# Editing a minibinder against a Vibrio recombinase family protein

The starting design is a 74-residue, three-helix minibinder modelled against a recombinase family protein from Vibrio, possibly a single domain of it.

Target: MTTYIYTRYSPKNKAHSDHLAALREAAPDALHFEDKIRGCVPPSEREAFQKLSNTIQSGDTIVMWWLTAFGRDFSQALNAIRALLEKGVTLKTVCEPLTFEPDSEQTKTLLALLSGYGNVQIQHRLLAAEQGRQAIKKQ

Starting binder: SMSRELRRALRRLRRAMIEAGFTDPDDIDEVMNLVREYARRFGDAAATRFAELMIRMLRAFRRFDRRRRDDDDD

Backbone model:
Amino acid sequence: MTTYIYTRYSPKNKAHSDHLAALREAAPDALHFEDKIRGCVPPSEREAFQKLSNTIQSGDTIVMWWLTAFGRDFSQALNAIRALLEKGVTLKTVCEPLTFEPDSEQTKTLLALLSGYGNVQIQHRLLAAEQGRQAIKKQ
Amino acid sequence: SMSRELRRALRRLRRAMIEAGFTDPDDIDEVMNLVREYARRFGDAAATRFAELMIRMLRAFRRFDRRRRDDDDD
């Protein structure tokens, strides 16, 4: 069983040293994989995440700051989490401490909540688009 | 039959989901049913604590979804 740290930060930002400090405290000896890349890029297309995915084995753990390391689109985060769980990999977050474990009833329920909130995000985008069209029609 | 504490926690969870913007009743019902199933397997006290965790998780989702910073996607 091996624990890894995964981080991502936007190319326009500096690395988040406060996040990394918290991650190192939670997993002091973990090997660190990091992508400097926009969050909209799916994890499967990220260089460091691909290397991590090729290295991890069933029973391993990935520790990250928050799900936004996979991007702000929670459907994208859900896809990454499901793929890790299918490999037998545990995921932990430190900002709000969550644990996603393979074959766990707690994880099943957490995924349902995450999936539902992904739908909220979609509905918010659809509502904003409709409001924009209404504003244009006022002209 | 469900304990009073669990019933209260489920009402709070449903309210938190609605306040977070859930509008699809199937999404809400799926979560509620999964918590009830958790209670059947692990007991009402454990399910109550789990519902409270889910409320915190939902608040964290909202916080990170609604953040307004120049770093925009971290």
């Amino acid at each position: 069983m091996t624990t890894y740290i995964y981080t991502r930060y936007s190319p326009k930002n500096k690395a988040h040293s406060d996040h990394l400090a918290a991650l190192r405290e939670a997993a002091p000896d973990a090997l660190h994989f990091e992508d400097k890349i926009r969050g909209c890029v799916p994890p499967s297309e990220r260089e460091a995440f691909q290397k991590l995915s090729n290295t991890i084995q069933s029973g391993d753990t990935i520790v990250m700051w928050w799900l936004t390391a996979f991007g702000r689109d929670f459907s994208q985060a859900l896809n990454a989490i499901r793929a890790l769980l299918e490999k037998g990999v545990t995921l932990k977050t430190v900002c709000e401490p969550l644990t996603f474990e393979p074959d766990s009833e707690q994880t099943k329920t957490l995924l349902a909540l995450l999936s539902g909130y992904g739908n909220v995000q979609i509905q918010h985008r659809l509502l904003a688009a409709e409001q924009g069209r209404q504003a244009i029609k006022k002209q | 039959s469900m304990s009073r504490e669990l019933r209260r926690a489920l009402r709070r969870l449903r309210r938190a989901m609605i306040e977070a913007g859930f509008t699809d009743p199937d999404d809400i019902d799926e979560v509620m049913n999964l918590v009830r199933e958790y209670a059947r397997r692990f007991g009402d006290a454990a399910a109550t604590r789990f519902a409270e965790l889910m409320i915190r998780m939902l608040r964290a989702f909202r916080r990170f979804d609604r953040r307004r910073r120049d770093d925009d996607d971290d």

The binder's second and third helices lie along the target helix spanning Glu105 to Gln121. The third also covers target Trp66, and an acidic tail reaches target Arg8. All structures and binding outcomes here are computed predictions, not measurements.

Each candidate makes two edits to the parent, the best binder so far, so neither edit's effect is seen alone.

## Asp65→Lys and Asp73→Ser

This pair is predicted to be very damaging. In the parent, Asp65 hydrogen-bonds to target Tyr117 and Gln121, and Asp73 forms a salt bridge with target Arg8. Reversing one charge and removing the other may disrupt both sites, but the candidate cannot be placed reliably.

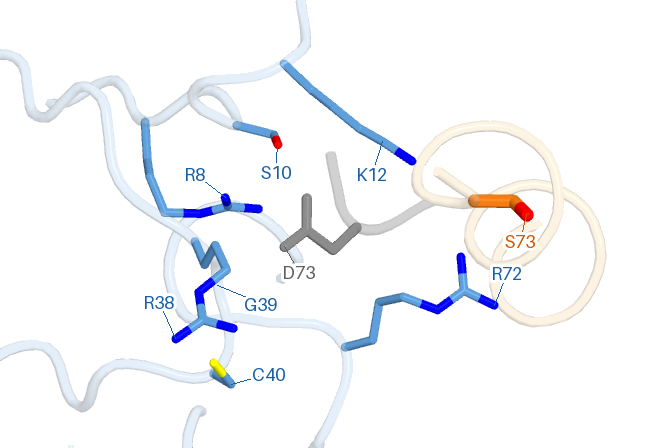
Asp73→Ser laid onto the parent's pose near target Arg8 and Gly39, with the old side chain gray, the new one orange and target residues blue. Dashes in these pictures mark polar contacts in a single prediction; the discussion ignores those that don't recur across predictions.

## Arg62→Ala and Asp73→Glu

The candidate comes out far behind in the prediction. Alanine keeps little of Arg62's packing against target Tyr117. Glu73 retains the charge but loses the salt bridge to target Arg8, so an acid alone does not guarantee that pairing.

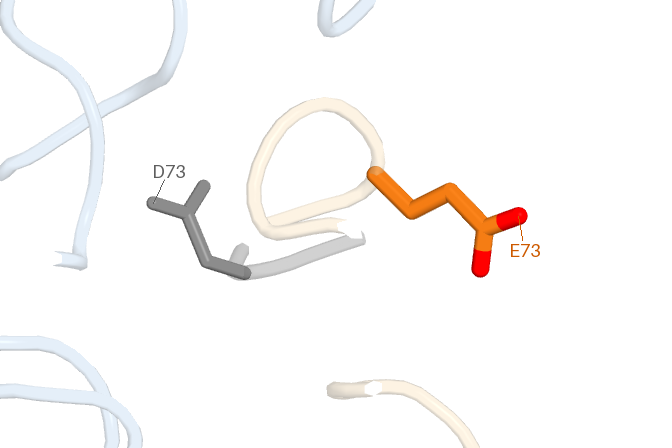
Asp73→Glu, with the old binder laid onto the new pose.

## Phe50→Trp and Asp72→Ile

The result is a predicted loss. Trp50 adds contact with target Leu110 and a hydrogen bond to target Thr109, while Ile72 meets target Asn13. However, binder Asp74 loses its salt bridge to target Arg8, and such losses elsewhere may outweigh the additions.

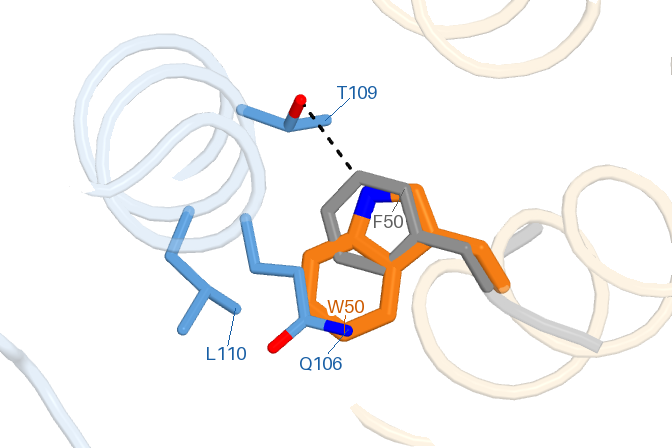
Phe50→Trp beside target Gln106, Thr109 and Leu110.

## Leu34→Phe and Phe61→Gln

This candidate is predicted to bind much worse. Phe61 sits among target Trp66, Phe74, Leu113, Leu114 and Tyr117. Glutamine keeps only the first and last, and its polar amide probably suits this greasy pocket poorly. Position 34 loses target Lys108, and the binder shifts.

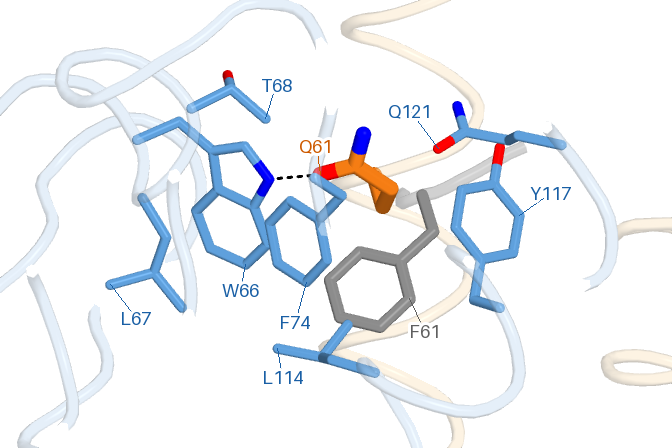
Phe61→Gln among target Trp66, Phe74, Leu114 and Tyr117.

## Asp71→Lys and Asp74→Glu

Together these are predicted to be harmful. Asp71 makes little contact, but Asp74 engages target Arg8, Ser10, Asn13 and His16. The longer glutamate loses that network, and binder Asp73 also releases target Arg8, suggesting the tail no longer fits.

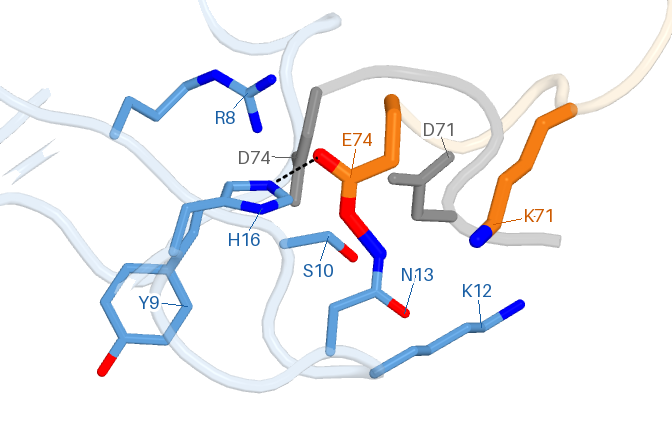
Asp74→Glu and Asp71→Lys near target Arg8, Ser10, Asn13 and His16.

## Glu30→Tyr and Phe61→Tyr

A large predicted loss follows, with no dependable pose to inspect. Tyrosine at 61 may push a hydroxyl into the hydrophobic pocket, although replacing Glu30, which rests on target Ala112, could also contribute.

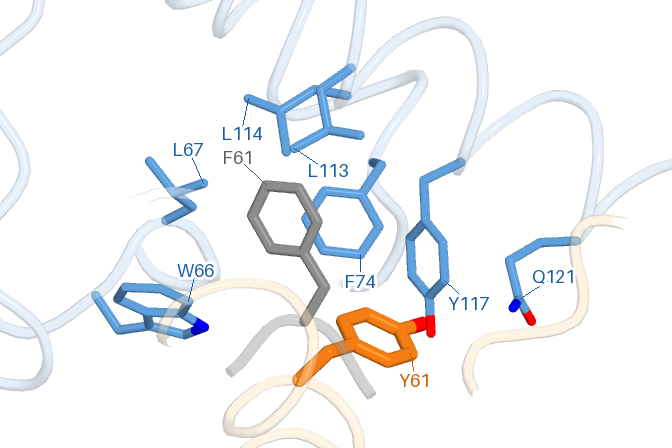
Phe61→Tyr with target Trp66, Phe74, Leu114 and Tyr117.

## Arg41→Ser and Arg62→Lys

The prediction puts this pair far behind. Serine gives up Arg41's salt bridge to target Glu105, and Lys62 only grazes target Tyr117. Lysine preserves the charge, but arginine's flat end may lie better against a ring.

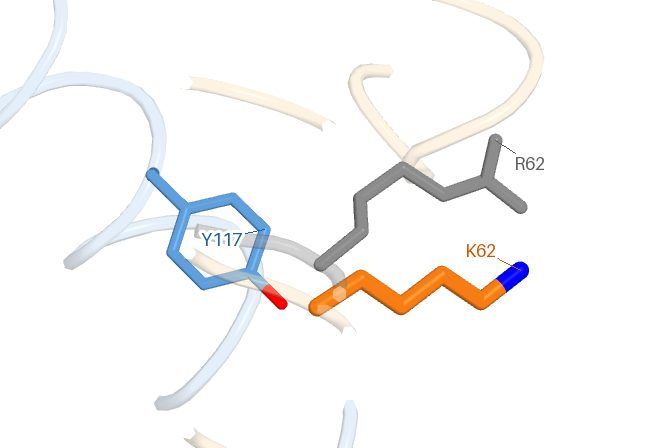
Arg62→Lys beside target Tyr117.

## Asp27→Asn and Phe50→Tyr

These edits are predicted to be tolerated, leaving things about level, so the parent stays. Tyr50 adds hydrogen bonds to target Thr109 and the target Glu105 backbone, while Asn27 drops the bond to target Asn119. The changes may cancel.

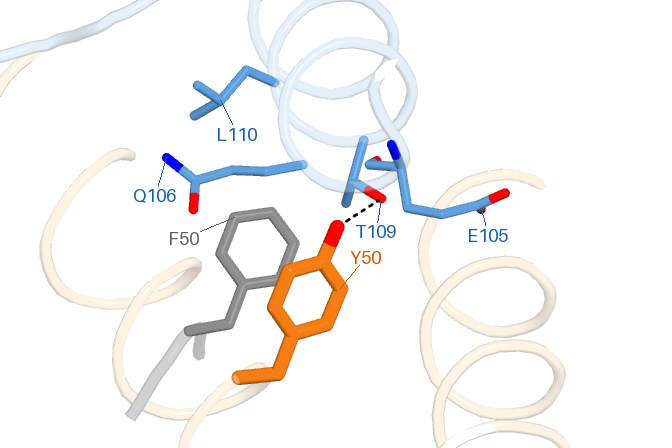
Phe50→Tyr near target Glu105, Gln106 and Thr109.

## Met57→Ala and Arg63→Asn

Predicted binding is much worse. Met57 spans target Leu98, Leu110 and Leu113, whereas alanine reaches only the first, probably leaving a hydrophobic gap. Asn63 also forfeits the salt bridge to target Glu96.

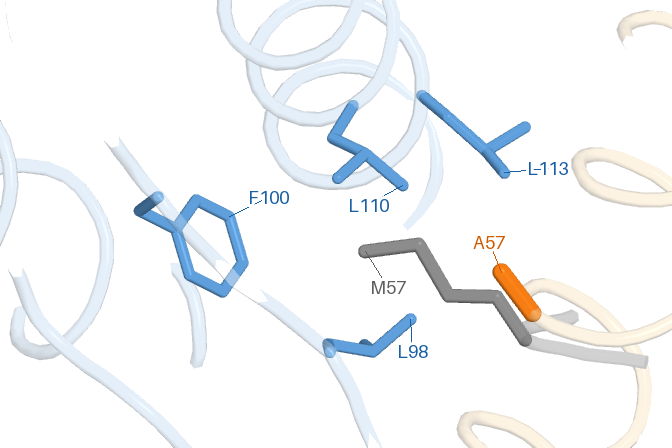
Met57→Ala among target Leu98, Phe100, Leu110 and Leu113.

## Phe50→Leu and Asp71→Tyr

This candidate comes out ahead in the prediction and becomes the parent. Leu50 keeps the contacts with target Gln106 and Thr109, while Tyr71 only brushes the surface. Binder Ala20 and Leu53 now reach target Tyr117 and Leu110, respectively, so the smaller leucine may let the helices settle more snugly.

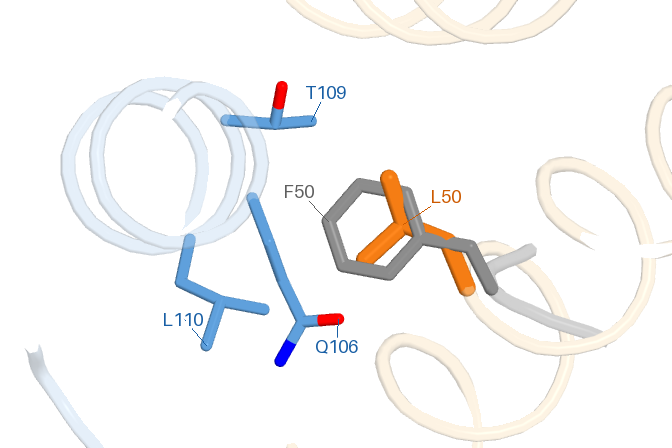
Phe50→Leu beside target Gln106, Thr109 and Leu110.

## Leu58→Lys and Arg68→Tyr

The pair is predicted to be severely harmful, and its placement is uncertain. Removing Arg68 should ease repulsion from target Arg72, but Lys58 would put a charge where leucine touches target Leu113, plausibly the greater cost.

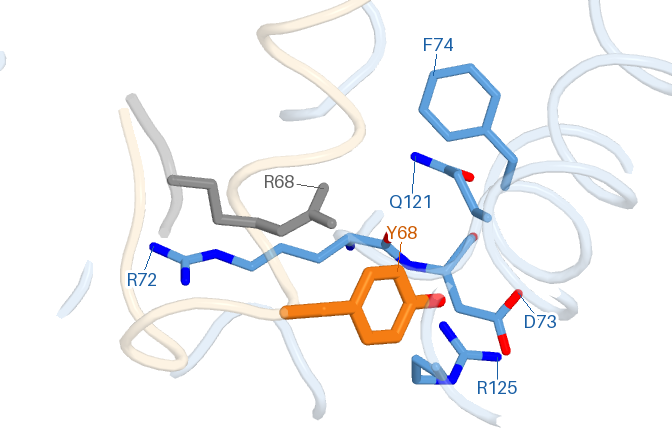
Arg68→Tyr laid onto the parent's pose near target Arg72, Phe74 and Gln121.

## Asp27→Asn and Leu58→Phe

Here the predicted loss is large. The binder moves, Asn27 loses target Gly116 and Asn119, and Phe58 fails to keep leucine's contact with target Leu113. Since Asn27 appears in an earlier tolerated pair, suspicion falls on the bulky ring.

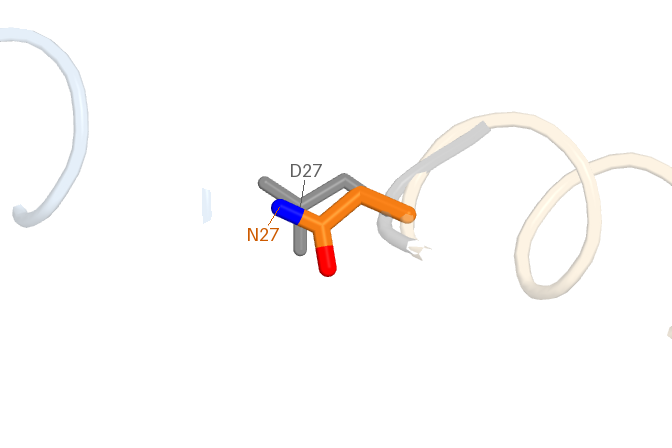
Asp27→Asn, with the old binder superimposed on the new pose.

## Val35→Met and Leu58→Phe

This combination falls far behind in the prediction, without a trustworthy pose. In the parent, Val35 skims target Thr109 and Leu58 rests on target Leu113. Enlarging both may crowd the target helix.

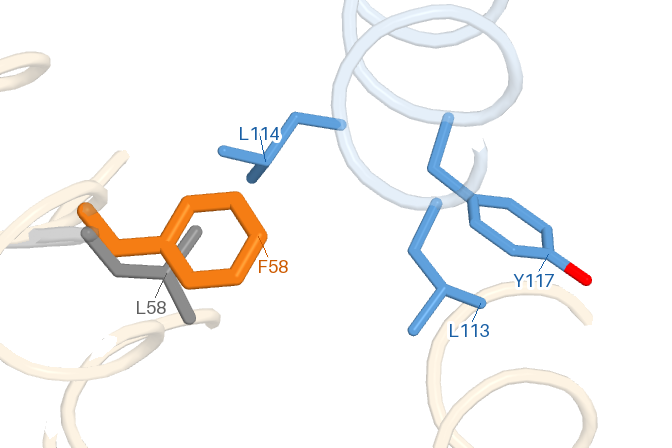
Leu58→Phe near target Leu113, Leu114 and Tyr117.

## Tyr38→Arg and Phe42→Tyr

These edits are predicted to be strongly damaging. The parent's two rings together cover target Glu105 and Gln106, and neither replacement maintains that packing. Arginine might seem suited to the nearby glutamate, but Arg38 forms no salt bridge.

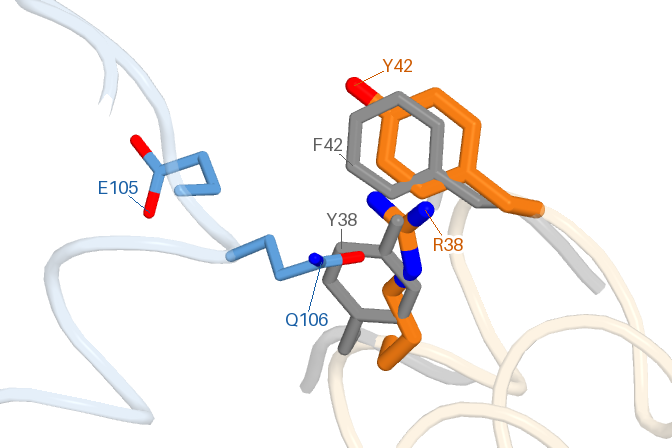
Tyr38→Arg and Phe42→Tyr beside target Glu105 and Gln106.

## Leu58→Phe and Arg68→Glu

The candidate is predicted to bind far worse. Glu68 could in principle attract target Arg72, but no reliable complex emerges to show it. Phe58 now accompanies large losses with three different partners, making it the likely cause.

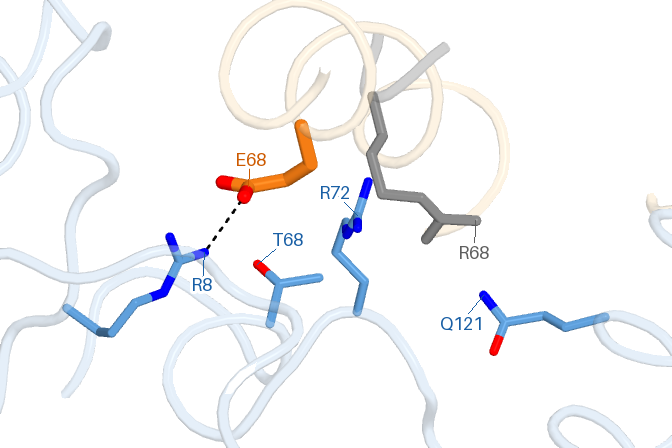
Arg68→Glu near target Arg8, Thr68, Arg72 and Gln121.

## Arg41→Gln and Phe64→Asp

The outcome is a heavy predicted loss. Gln41 loses the salt bridge to target Glu105. Asp64 gains a hydrogen bond to target Thr68 but leaves target Cys95, and binder Asp65 loses its hydrogen bonds. A carboxylate is probably a poor substitute for a ring against target Trp66.

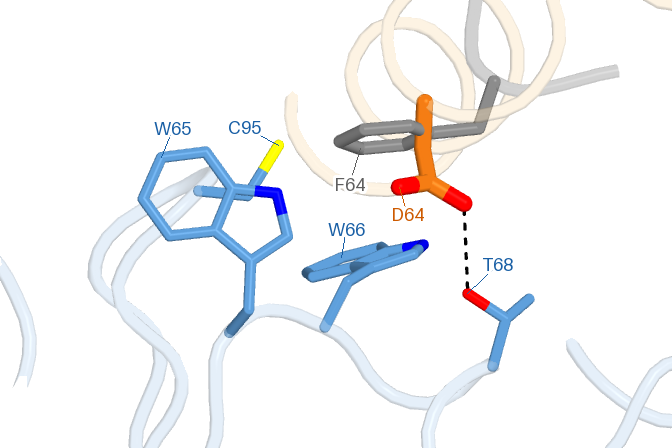
Phe64→Asp among target Trp65, Trp66, Thr68 and Cys95.

## Phe61→Leu and Asp70→Gly

This pair is predicted to be advantageous, and both edits join the parent. Leu61 loses target Leu67 but keeps target Trp66, Phe74, Leu114 and Tyr117, while binder Leu58 and Asp65 gain packing. A smaller hydrophobe may seat the helix better. Neither residue at 70 holds a contact, so contacts cannot explain any contribution from glycine.

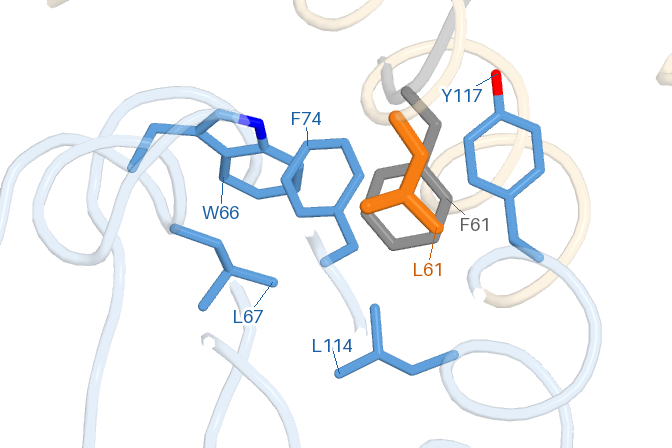
Phe61→Leu among target Trp66, Leu67, Phe74, Leu114 and Tyr117.

## Met54→Leu and Asp73→Gln

The edits are predicted to be harmless but bring no clear gain, and neither is kept. Leu54 adds contact with target Leu110, while Gln73 gives up salt bridges to target Arg8 and Arg38. Extra packing may offset the lost charge pairing.

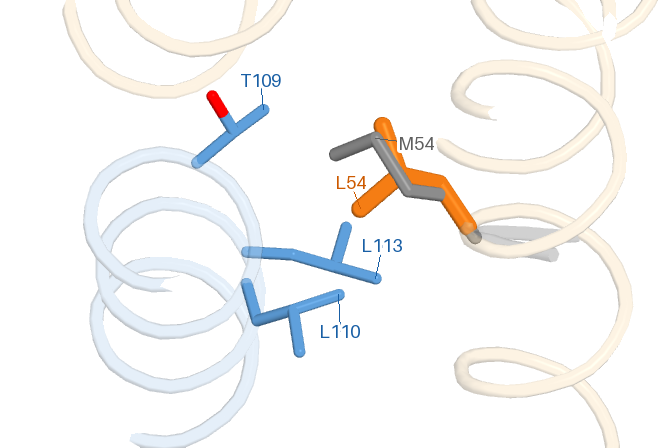
Met54→Leu beside target Thr109, Leu110 and Leu113.

## Phe22→Ala and Asp65→Ala

In the prediction, this candidate lands far behind. Ala22 loses nearly all of the ring's coverage of target Gly116, Tyr117 and Val120, and alanine's side chain at 65 cannot hydrogen-bond to target Tyr117 or Gln121. Both edits probably loosen the hold on the same stretch of helix.

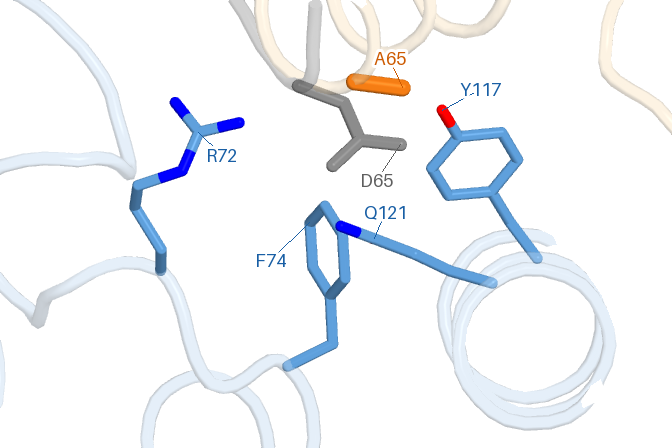
Asp65→Ala near target Arg72, Phe74, Tyr117 and Gln121.

## The final design and what the target wants

The best design carries Phe50→Leu, Phe61→Leu, Asp70→Gly and Asp71→Tyr. It is predicted to bind far better than the start, with a confidently modelled interface.

Final binder: SMSRELRRALRRLRRAMIEAGFTDPDDIDEVMNLVREYARRFGDAAATRLAELMIRMLRALRRFDRRRRGYDDD

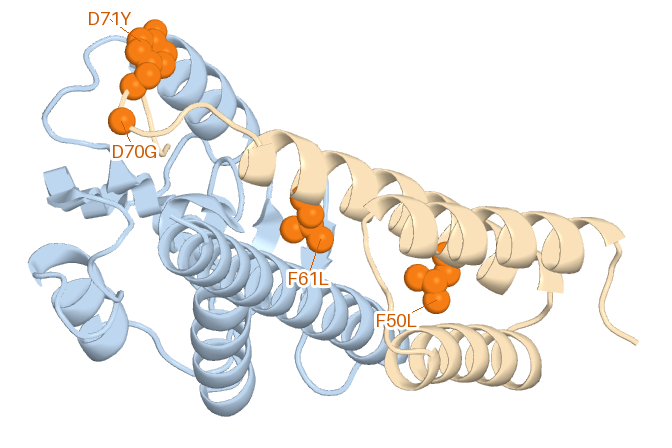
The final complex, with the target pale blue, the binder pale orange and side chains that differ from the start as orange spheres.

The predictions favor a hydrophobic third helix with moderately sized side chains: leucine at binder positions 50, 58 and 61, methionine at 57, and methionine or leucine at 54. These cover the target surface from Thr109 to Tyr117 and the pocket beside target Trp66. Around them, rings are favored at binder Phe22, Tyr38, Phe42 and Phe64.

The favored polar contacts are binder Asp65 with target Tyr117 and Gln121, binder Arg41 with target Glu105, and an acidic tail, particularly Asp74, near target Arg8. Binder Arg62 also appears worth keeping against target Tyr117.

Allowing for the paired edits, the predictions argue against polar groups at binder position 61, bulk or charge at 58, an acid at 64, and trimming 22, 57 or 65 to alanine. A new hydrogen bond is no assurance of a predicted gain when existing contacts are lost along the way.